User: The target is lysozyme from Achromobacter, possibly one domain of it: MGRSAMMCGAYGLMLMNAWPALVYASGITAAQNRQCIGLASAHQVAAGSRNVGLYPDQTLAQLKADKSFTFSDAELKAVVNNVYFGGVSVIAPPMGVYKAVYDSCVRGGPDPRWKPLQ

The starting design is a 92-residue minibinder: MISLKELLEKVEKKLEEFVKELKEKGVNRYEIRIEVDLESDGSFGVRVDISASKDGGEIHYLVMVFNPSKFTEEIIEKLLENNLQDFLDFLS

Here is the predicted structure of the unmutated complex.
Amino acid sequence: MGRSAMMCGAYGLMLMNAWPALVYASGITAAQNRQCIGLASAHQVAAGSRNVGLYPDQTLAQLKADKSFTFSDAELKAVVNNVYFGGVSVIAPPMGVYKAVYDSCVRGGPDPRWKPLQ
Amino acid sequence: MISLKELLEKVEKKLEEFVKELKEKGVNRYEIRIEVDLESDGSFGVRVDISASKDGGEIHYLVMVFNPSKFTEEIIEKLLENNLQDFLDFLS
């Protein structure tokens, strides 16, 4: 199961999955919410640093020095790459970046309706 | 490189102005935390965590991280001003 559990793409055809656990209206636990806040906060910090002219390696060093972020080095590199070079608008204000990342995280991924037209 | 005292004075001054602006926008619930990490070699970092909401509305978060050993004073001032203003603009 679990979904959920689940599952993840690097390994062949073996996938599963089933029923959502009953959660309150947000659809996530308090621990998952804290994780999503942390992820969005890291992107927000990176976007603020990008907007004042820090280079990606300076921003990565900033994020790695903060003891409150519990992400791995690889995860922090992904945050910086997403902010500087990813699908997030280069000029987006840091609060807009926070909201986009938080909303995507609590949803469990990109909105399926927000995709290129065929 | 600015001292810890100088950085905290800049942060405090800007936060006082920021709180006045929050109140003018009708924000009645907010929390501000400042964490200072001191290293044995005299280097330091400052993290500011802000959360705010209006009358039962969605809680909004801002995190600012200052590392004076790696940032110029100009960058620190721009980060502080720009991030606080961005938060205020978002609340409008």

Where do they meet?

Advisor: The site is mostly helical. The binder's third strand lies against target I37, S41, Q44, V45 and Y98, its backbone hydrogen-bonding to target Q44 and Q62. Its second helix covers two nonpolar target patches, V52 with L54 and P93 to M95. Its first two strands form salt bridges with target loop residues D66 and K67. All structures and binding outcomes here are computed estimates, with none measured.

User: The starting design is the incumbent, the best so far. Its L79, in the second helix, rests against target V52. What does L79→K do?

Advisor: The design is predicted to bind much more weakly, and the mutation is dropped. No reliable binding arrangement emerges, so the lysine's contacts are unknown. A likely cause is the cost of taking a charged group out of water and setting it against a valine.

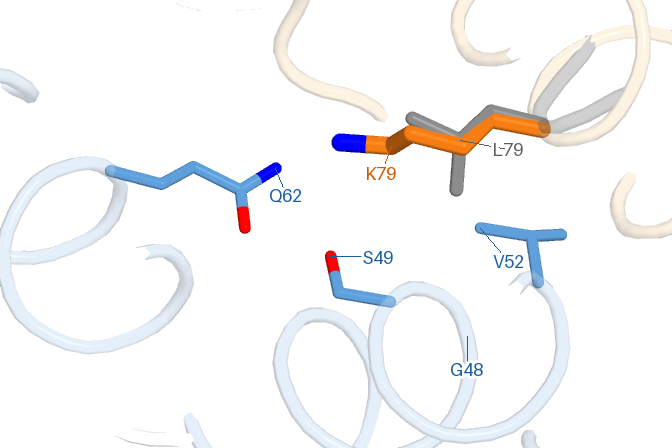
L79→K laid onto the incumbent's pose, with the old side chain gray, the new one orange and target G48, S49, V52 and Q62 blue. Only one of the repeated predictions is pictured each time, with dashes for its possible hydrogen bonds; a bond that most other predictions lack is treated as absent in the text.

User: In the third strand, binder V63 touches target S41 and V45, and its backbone hydrogen-bonds to target Q44. How does V63→A fare?

Advisor: Predicted binding is essentially unchanged, and the incumbent keeps its valine. Alanine gives up the side-chain packing but retains the bond to target Q44. This suggests that the backbone matters more here than valine's extra methyl groups.

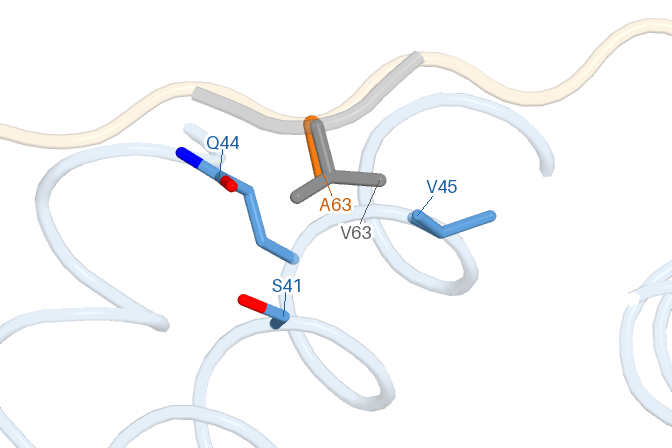
V63→A beside target S41, Q44 and V45.

User: What about R47→K + L62→N + N83→S? Binder R47, in the second strand, forms a salt bridge with target D66 and leans on target S68. Binder L62, in the third, meets target Q44, while binder N83, in the second helix, grazes target G48 and P94.

Advisor: Predicted binding is greatly reduced, so none is kept. The lysine retains the salt bridge and hydrogen-bonds to target S68, the asparagine hydrogen-bonds to target Q44 and touches target M95, and the serine has no lasting partner. The binder shifts, bringing its I59 onto target V23 and its L79 onto target G48. These plausible contacts do not explain the loss, and no single mutation can be blamed.

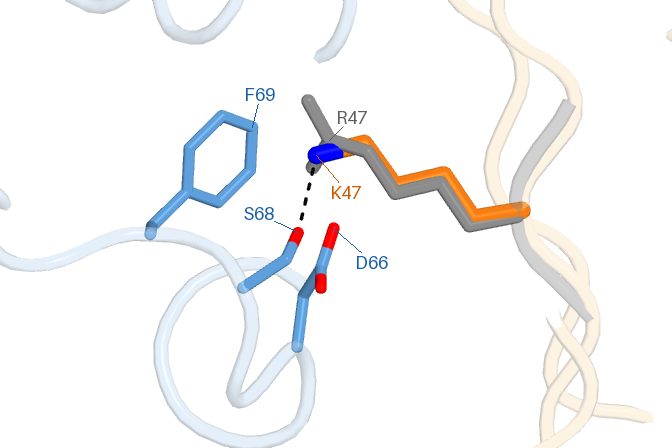
R47→K near target D66, S68 and F69, with the old binder laid onto the new pose.

User: And R47→N alone, replacing the arginine that meets target D66 and S68?

Advisor: This design is predicted to bind far more weakly, so arginine stays. Asparagine makes only a hydrogen bond to target D66, and the binder moves. Being short and neutral, it probably cannot replace the reach and positive charge that suit this aspartate.

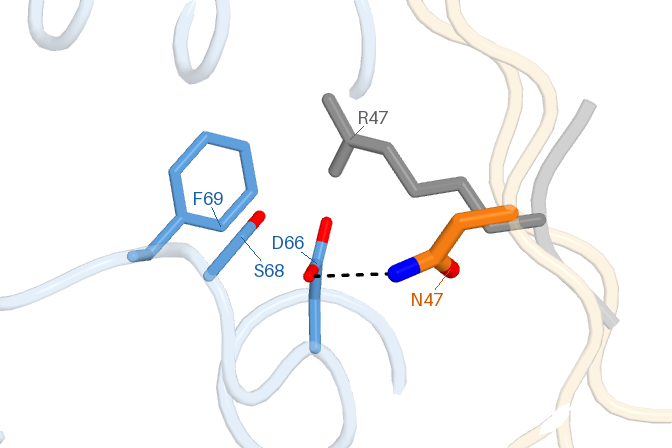
R47→N with target D66, S68 and F69.

User: Binder D86, in the second helix, sits against target P93, P94 and M95 and hydrogen-bonds to that methionine's backbone. What happens with D86→E?

Advisor: Predicted binding is sharply reduced, and the incumbent stands. The binder cannot be placed with confidence. Glutamate keeps the charge but adds a methylene, so the likely problem is geometry: aspartate may be just long enough to present its carboxylate to the target's backbone.

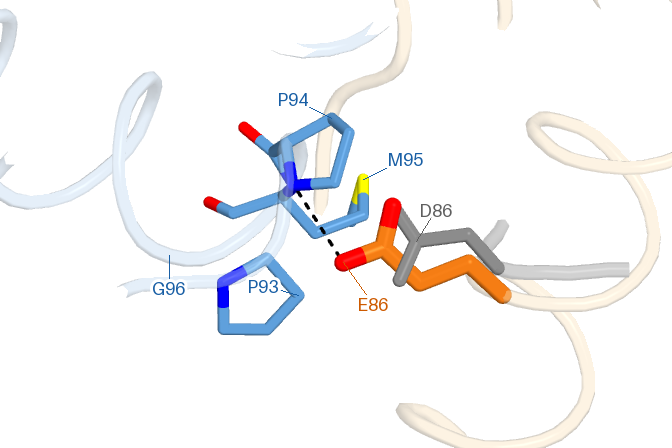
D86→E beside target P93, P94, M95 and G96.

User: Next door, binder F87 lies against target M95. What comes of F87→E?

Advisor: The design is predicted to bind much more weakly and is set aside. Glutamate still touches target M95, but the binder is repositioned. Its H60 gains a backbone hydrogen bond to target Q44, and its L62 reaches target S41 and V45. Meanwhile binder Y61 loses its bond to target Q44 and its contact with target Y98, and binder R47 leaves target S68. A carboxylate is presumably a poorer partner for methionine than an aromatic ring.

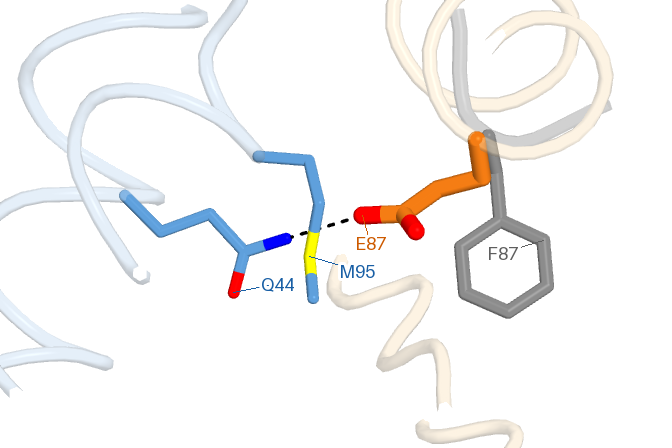
F87→E near target Q44 and M95, with the old binder laid onto the new pose.

User: Consider D37→K + D86→E + F90→L. Binder D37, in the first strand, only brushes target K67. In the second helix, binder D86 meets target P93 to M95, and binder F90 touches target M95.

Advisor: Predicted binding is greatly reduced, and all three are discarded. There is no dependable pose to inspect. D86→E is damaging alone and could account for this, which leaves open the effects of a lysine near target K67 and a smaller side chain against target M95.

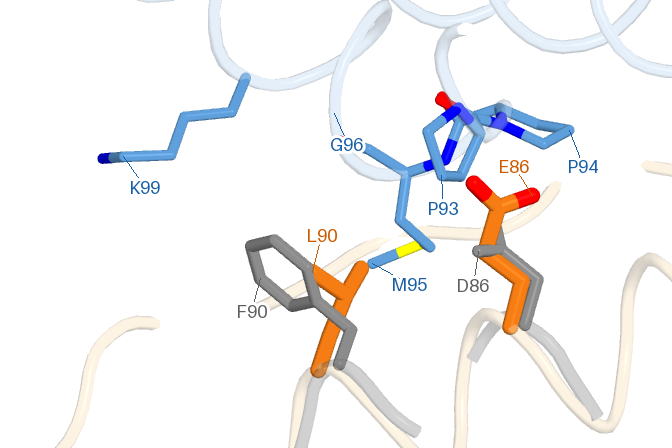
D86→E + F90→L laid onto the incumbent's pose, by target P93, P94, M95 and K99.

User: How about L62→Q + D86→N + F87→Y? The binder's leucine contacts target Q44, its aspartate target P93 to M95, and its phenylalanine target M95.

Advisor: This combination is predicted to bind far more weakly, leaving the incumbent in place. Its position on the target is uncertain. The mutations remove a charge and add polar groups to two nonpolar contacts, and any of those changes might be responsible.

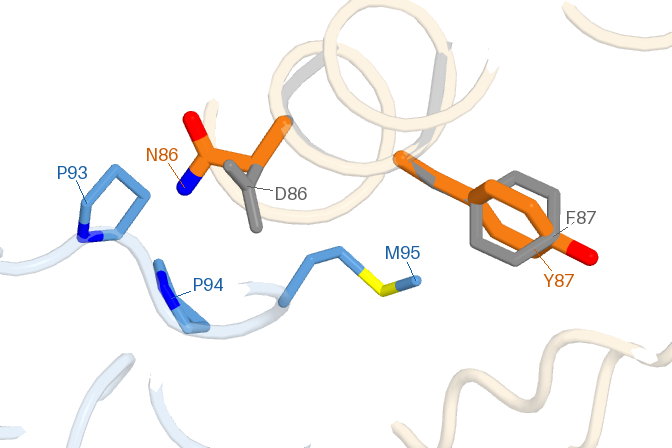
D86→N + F87→Y laid onto the incumbent's pose, by target P93, P94 and M95.

User: Binder R47 pairs with target D66, binder I75 in the second helix covers target V52 and L54, and binder N83 skims target G48 and P94. What does R47→N + I75→V + N83→F give?

Advisor: Predicted binding is much reduced, and nothing carries forward. No trustworthy arrangement is found. R47→N may be enough, given its effect alone, although valine could also thin the packing and phenylalanine could crowd the target surface.

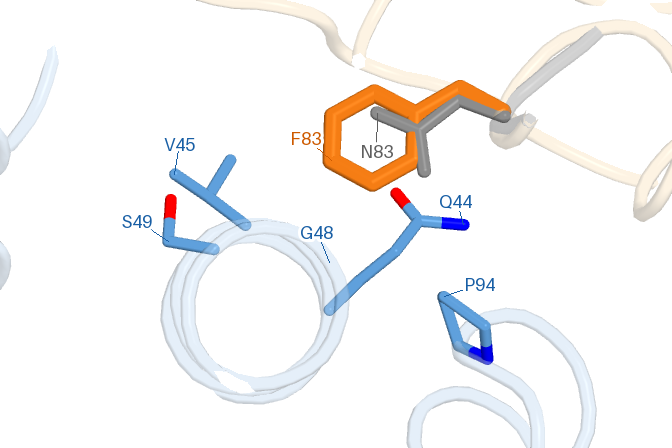
N83→F laid onto the incumbent's pose, among target Q44, V45, G48, S49 and P94.

User: Back at the binder leucine that touches target V52, what about L79→D?

Advisor: With aspartate the design is predicted to bind much more weakly, so leucine remains. The new contacts cannot be assigned reliably. Since both a positive and a negative residue fare poorly here, the likely issue is putting any charge in place of a nonpolar contact.

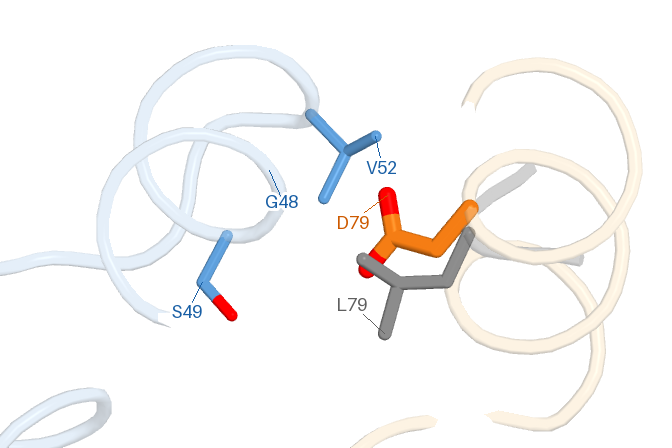
L79→D laid onto the incumbent's pose, near target G48, S49 and V52.

User: Binder L62 rests on target Q44 from the third strand. What does L62→F do?

Advisor: The design is predicted to bind more tightly and becomes the incumbent. Phenylalanine keeps the contact with target Q44 and extends to target M95. Elsewhere, binder D37 settles against target K67, while binder Y61 loses its backbone bond to target Q44 and binder V63 leaves target S41. The larger ring probably helps by covering more of the methionine's nonpolar surface.

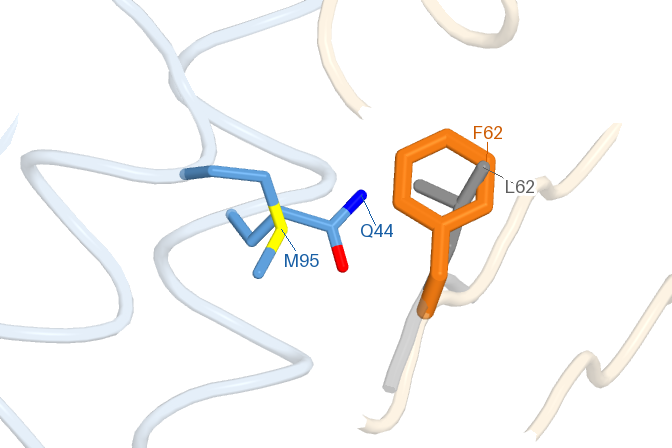
L62→F by target Q44 and M95, with the old binder laid onto the new pose.

User: On that incumbent, what about R29→E + F62→L + L91→I? Binder F62 touches target Q44 and M95. Neither binder R29, in the first strand, nor binder L91, in the second helix, has a consistent target contact.

Advisor: Predicted binding is improved, making this the new incumbent. The restored leucine touches only target Q44, and the glutamate and isoleucine still lack steady partners. The binder shifts, recovering the bond from its Y61 to target Q44 and the contact between its V63 and target S41. The contacts do not readily explain the gain. R29→E and L91→I may act through overall charge or the binder's own packing, but their contributions cannot be separated.

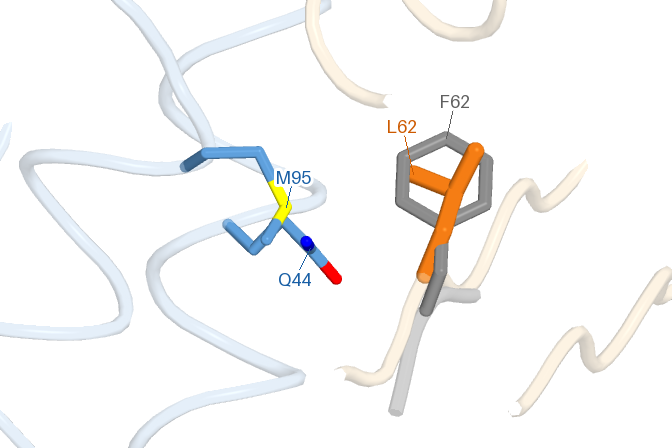
F62→L beside target Q44 and M95.

User: Take R47→N + F71→W + I75→L. Binder R47 engages target D66 and S68, binder F71 reaches from a loop to target L54 and Q62, and binder I75 meets target V52 and L54.

Advisor: That design is predicted to bind far more weakly and is not kept. Tryptophan and leucine retain their predecessors' partners, but asparagine trades the salt bridge for a hydrogen bond to target D66. The binder moves, and its E35 loses a hydrogen bond to target S68. The missing salt bridge is a reasonable suspect, though the other mutations may contribute.

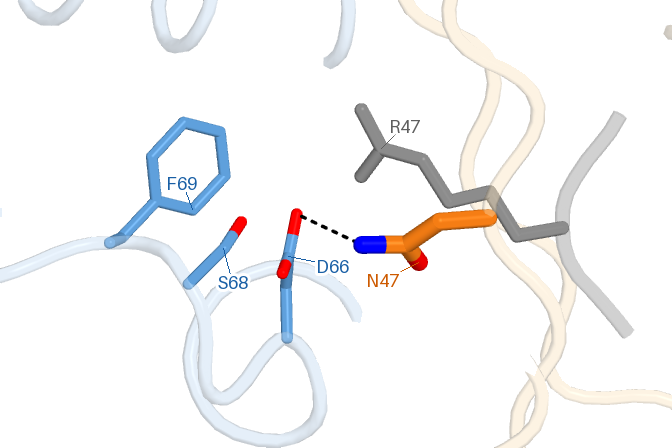
R47→N next to target D66, S68 and F69.

User: Binder R33, in the first strand, has no regular contact with the target. What follows from R33→E?

Advisor: Predicted binding is about the same, and the incumbent keeps arginine. The pose changes, but glutamate finds no steady partner either. The position probably lies too far from the target for its charge to matter much.

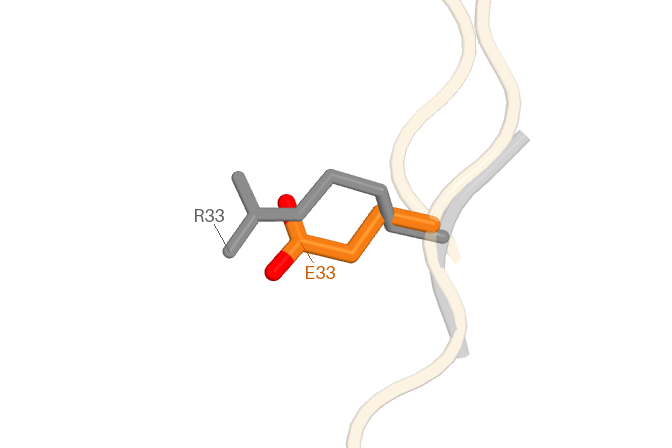
R33→E, with no target residue close enough to be drawn.

User: Binder I59, in the loop before the third strand, also lacks a stable target contact. What about I59→P?

Advisor: Predicted binding is greatly reduced, so isoleucine is retained. Proline makes no lasting contact, but the binder shifts and its I75 comes away from target V52. Local contacts offer no explanation. Proline restricts the backbone and lacks an amide hydrogen, so it may distort the entry into the binding strand.

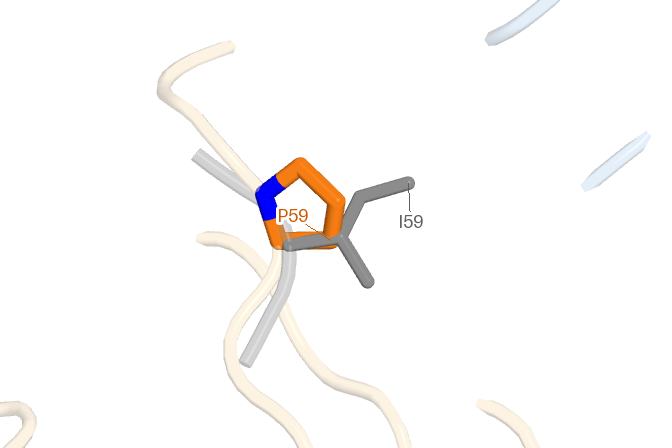
I59→P, with no target residue near enough to show.

User: How does I75→M + L79→F + N83→D fare? Along the binder's second helix, I75 touches target V52 and L54, L79 touches target V52, and N83 just reaches target G48 and P94.

Advisor: It is predicted to bind much more weakly, and the incumbent holds. No clear placement emerges. Methionine and phenylalanine are nonpolar but may fit poorly around target V52, or the new aspartate may be costly to bury. This design cannot distinguish those explanations.

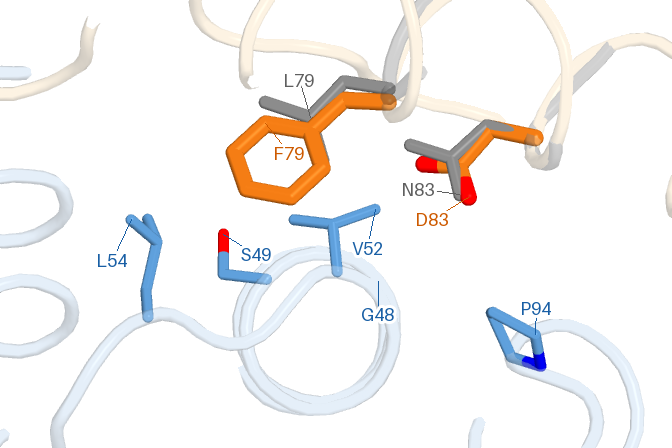
L79→F + N83→D laid onto the incumbent's pose, near target G48, S49, V52, L54 and P94.

User: And Y61→F + V65→I + D86→L? In the third strand, binder Y61 lies on target I37 and Y98, and binder V65 on target V45, Q62 and D66. Their backbones bond to target Q44 and Q62, respectively. Binder D86 bonds to the backbone of target M95.

Advisor: Predicted binding is sharply reduced, and none is adopted. The pose is too uncertain to read. Leucine's side chain cannot make the aspartate's hydrogen bond, which is a plausible cause, but the two strand mutations are not tested separately.

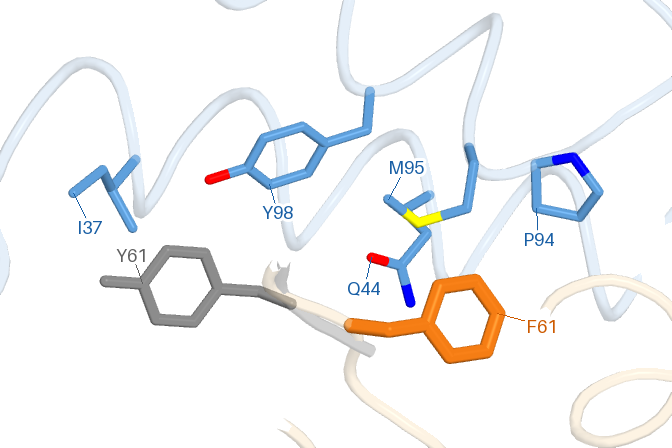
Y61→F among target I37, Q44, P94, M95 and Y98.

User: Binder E39, in the first strand, forms a salt bridge with target K67, as binder R47 does with target D66, and binder F90 touches target M95. What is the outcome of E39→S + R47→N + F90→L?

Advisor: The design is predicted to bind far more weakly and is dropped. It has no well-defined position on the target. Neutral side chains can form neither salt bridge, which probably loosens the hold on that target loop, although R47→N alone might suffice.

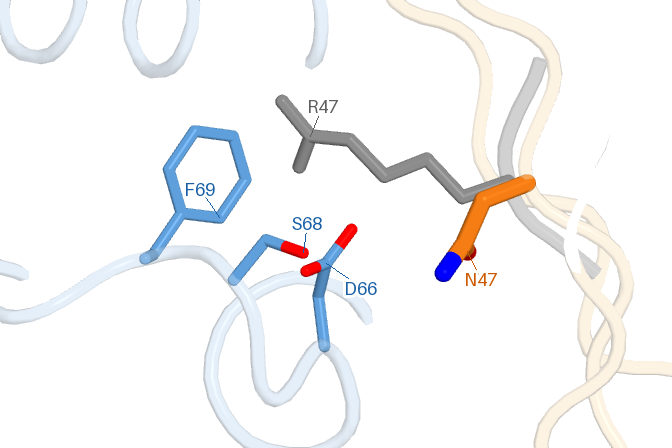
R47→N laid onto the incumbent's pose, by target D66, S68 and F69.

User: Which design is best overall?

Advisor: The incumbent, which differs from the start by R29→E + L91→I, with binder position 62 back at leucine. It is predicted to bind more tightly than the start, and its interface is modelled with confidence. Its sequence is: MISLKELLEKVEKKLEEFVKELKEKGVNEYEIRIEVDLESDGSFGVRVDISASKDGGEIHYLVMVFNPSKFTEEIIEKLLENNLQDFLDFIS

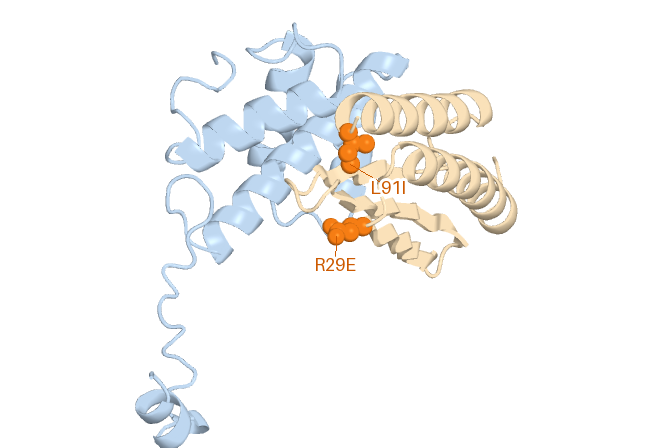
The whole final complex, with the target pale blue, the binder pale orange and the side chains from R29→E + L91→I as orange spheres.

User: What does this target want from a binder?

Advisor: The predictions favor a strand, binder Y61 to V65, whose backbone hydrogen-bonds to target Q44 and Q62. Binder position 62 accepts leucine or phenylalanine, and position 63 valine or alanine. They also favor nonpolar cover for both patches: binder F71, I75 and L79 over target V52 and L54, and binder F87 and F90 against target M95. Of these, only L79 and F87 are probed individually.

Among polar contacts, the predictions prefer a short aspartate at binder position 86 for the backbone of target M95, and arginine at binder position 47 for target D66. Binder E39 pairs with target K67, though its importance is not isolated. Binder E29 and I91 are favored together, for reasons the contacts leave unclear.

The changes to avoid in the binder, by these predictions, are a charge at position 79, glutamate at 86 or 87, asparagine at 47 and proline at 59.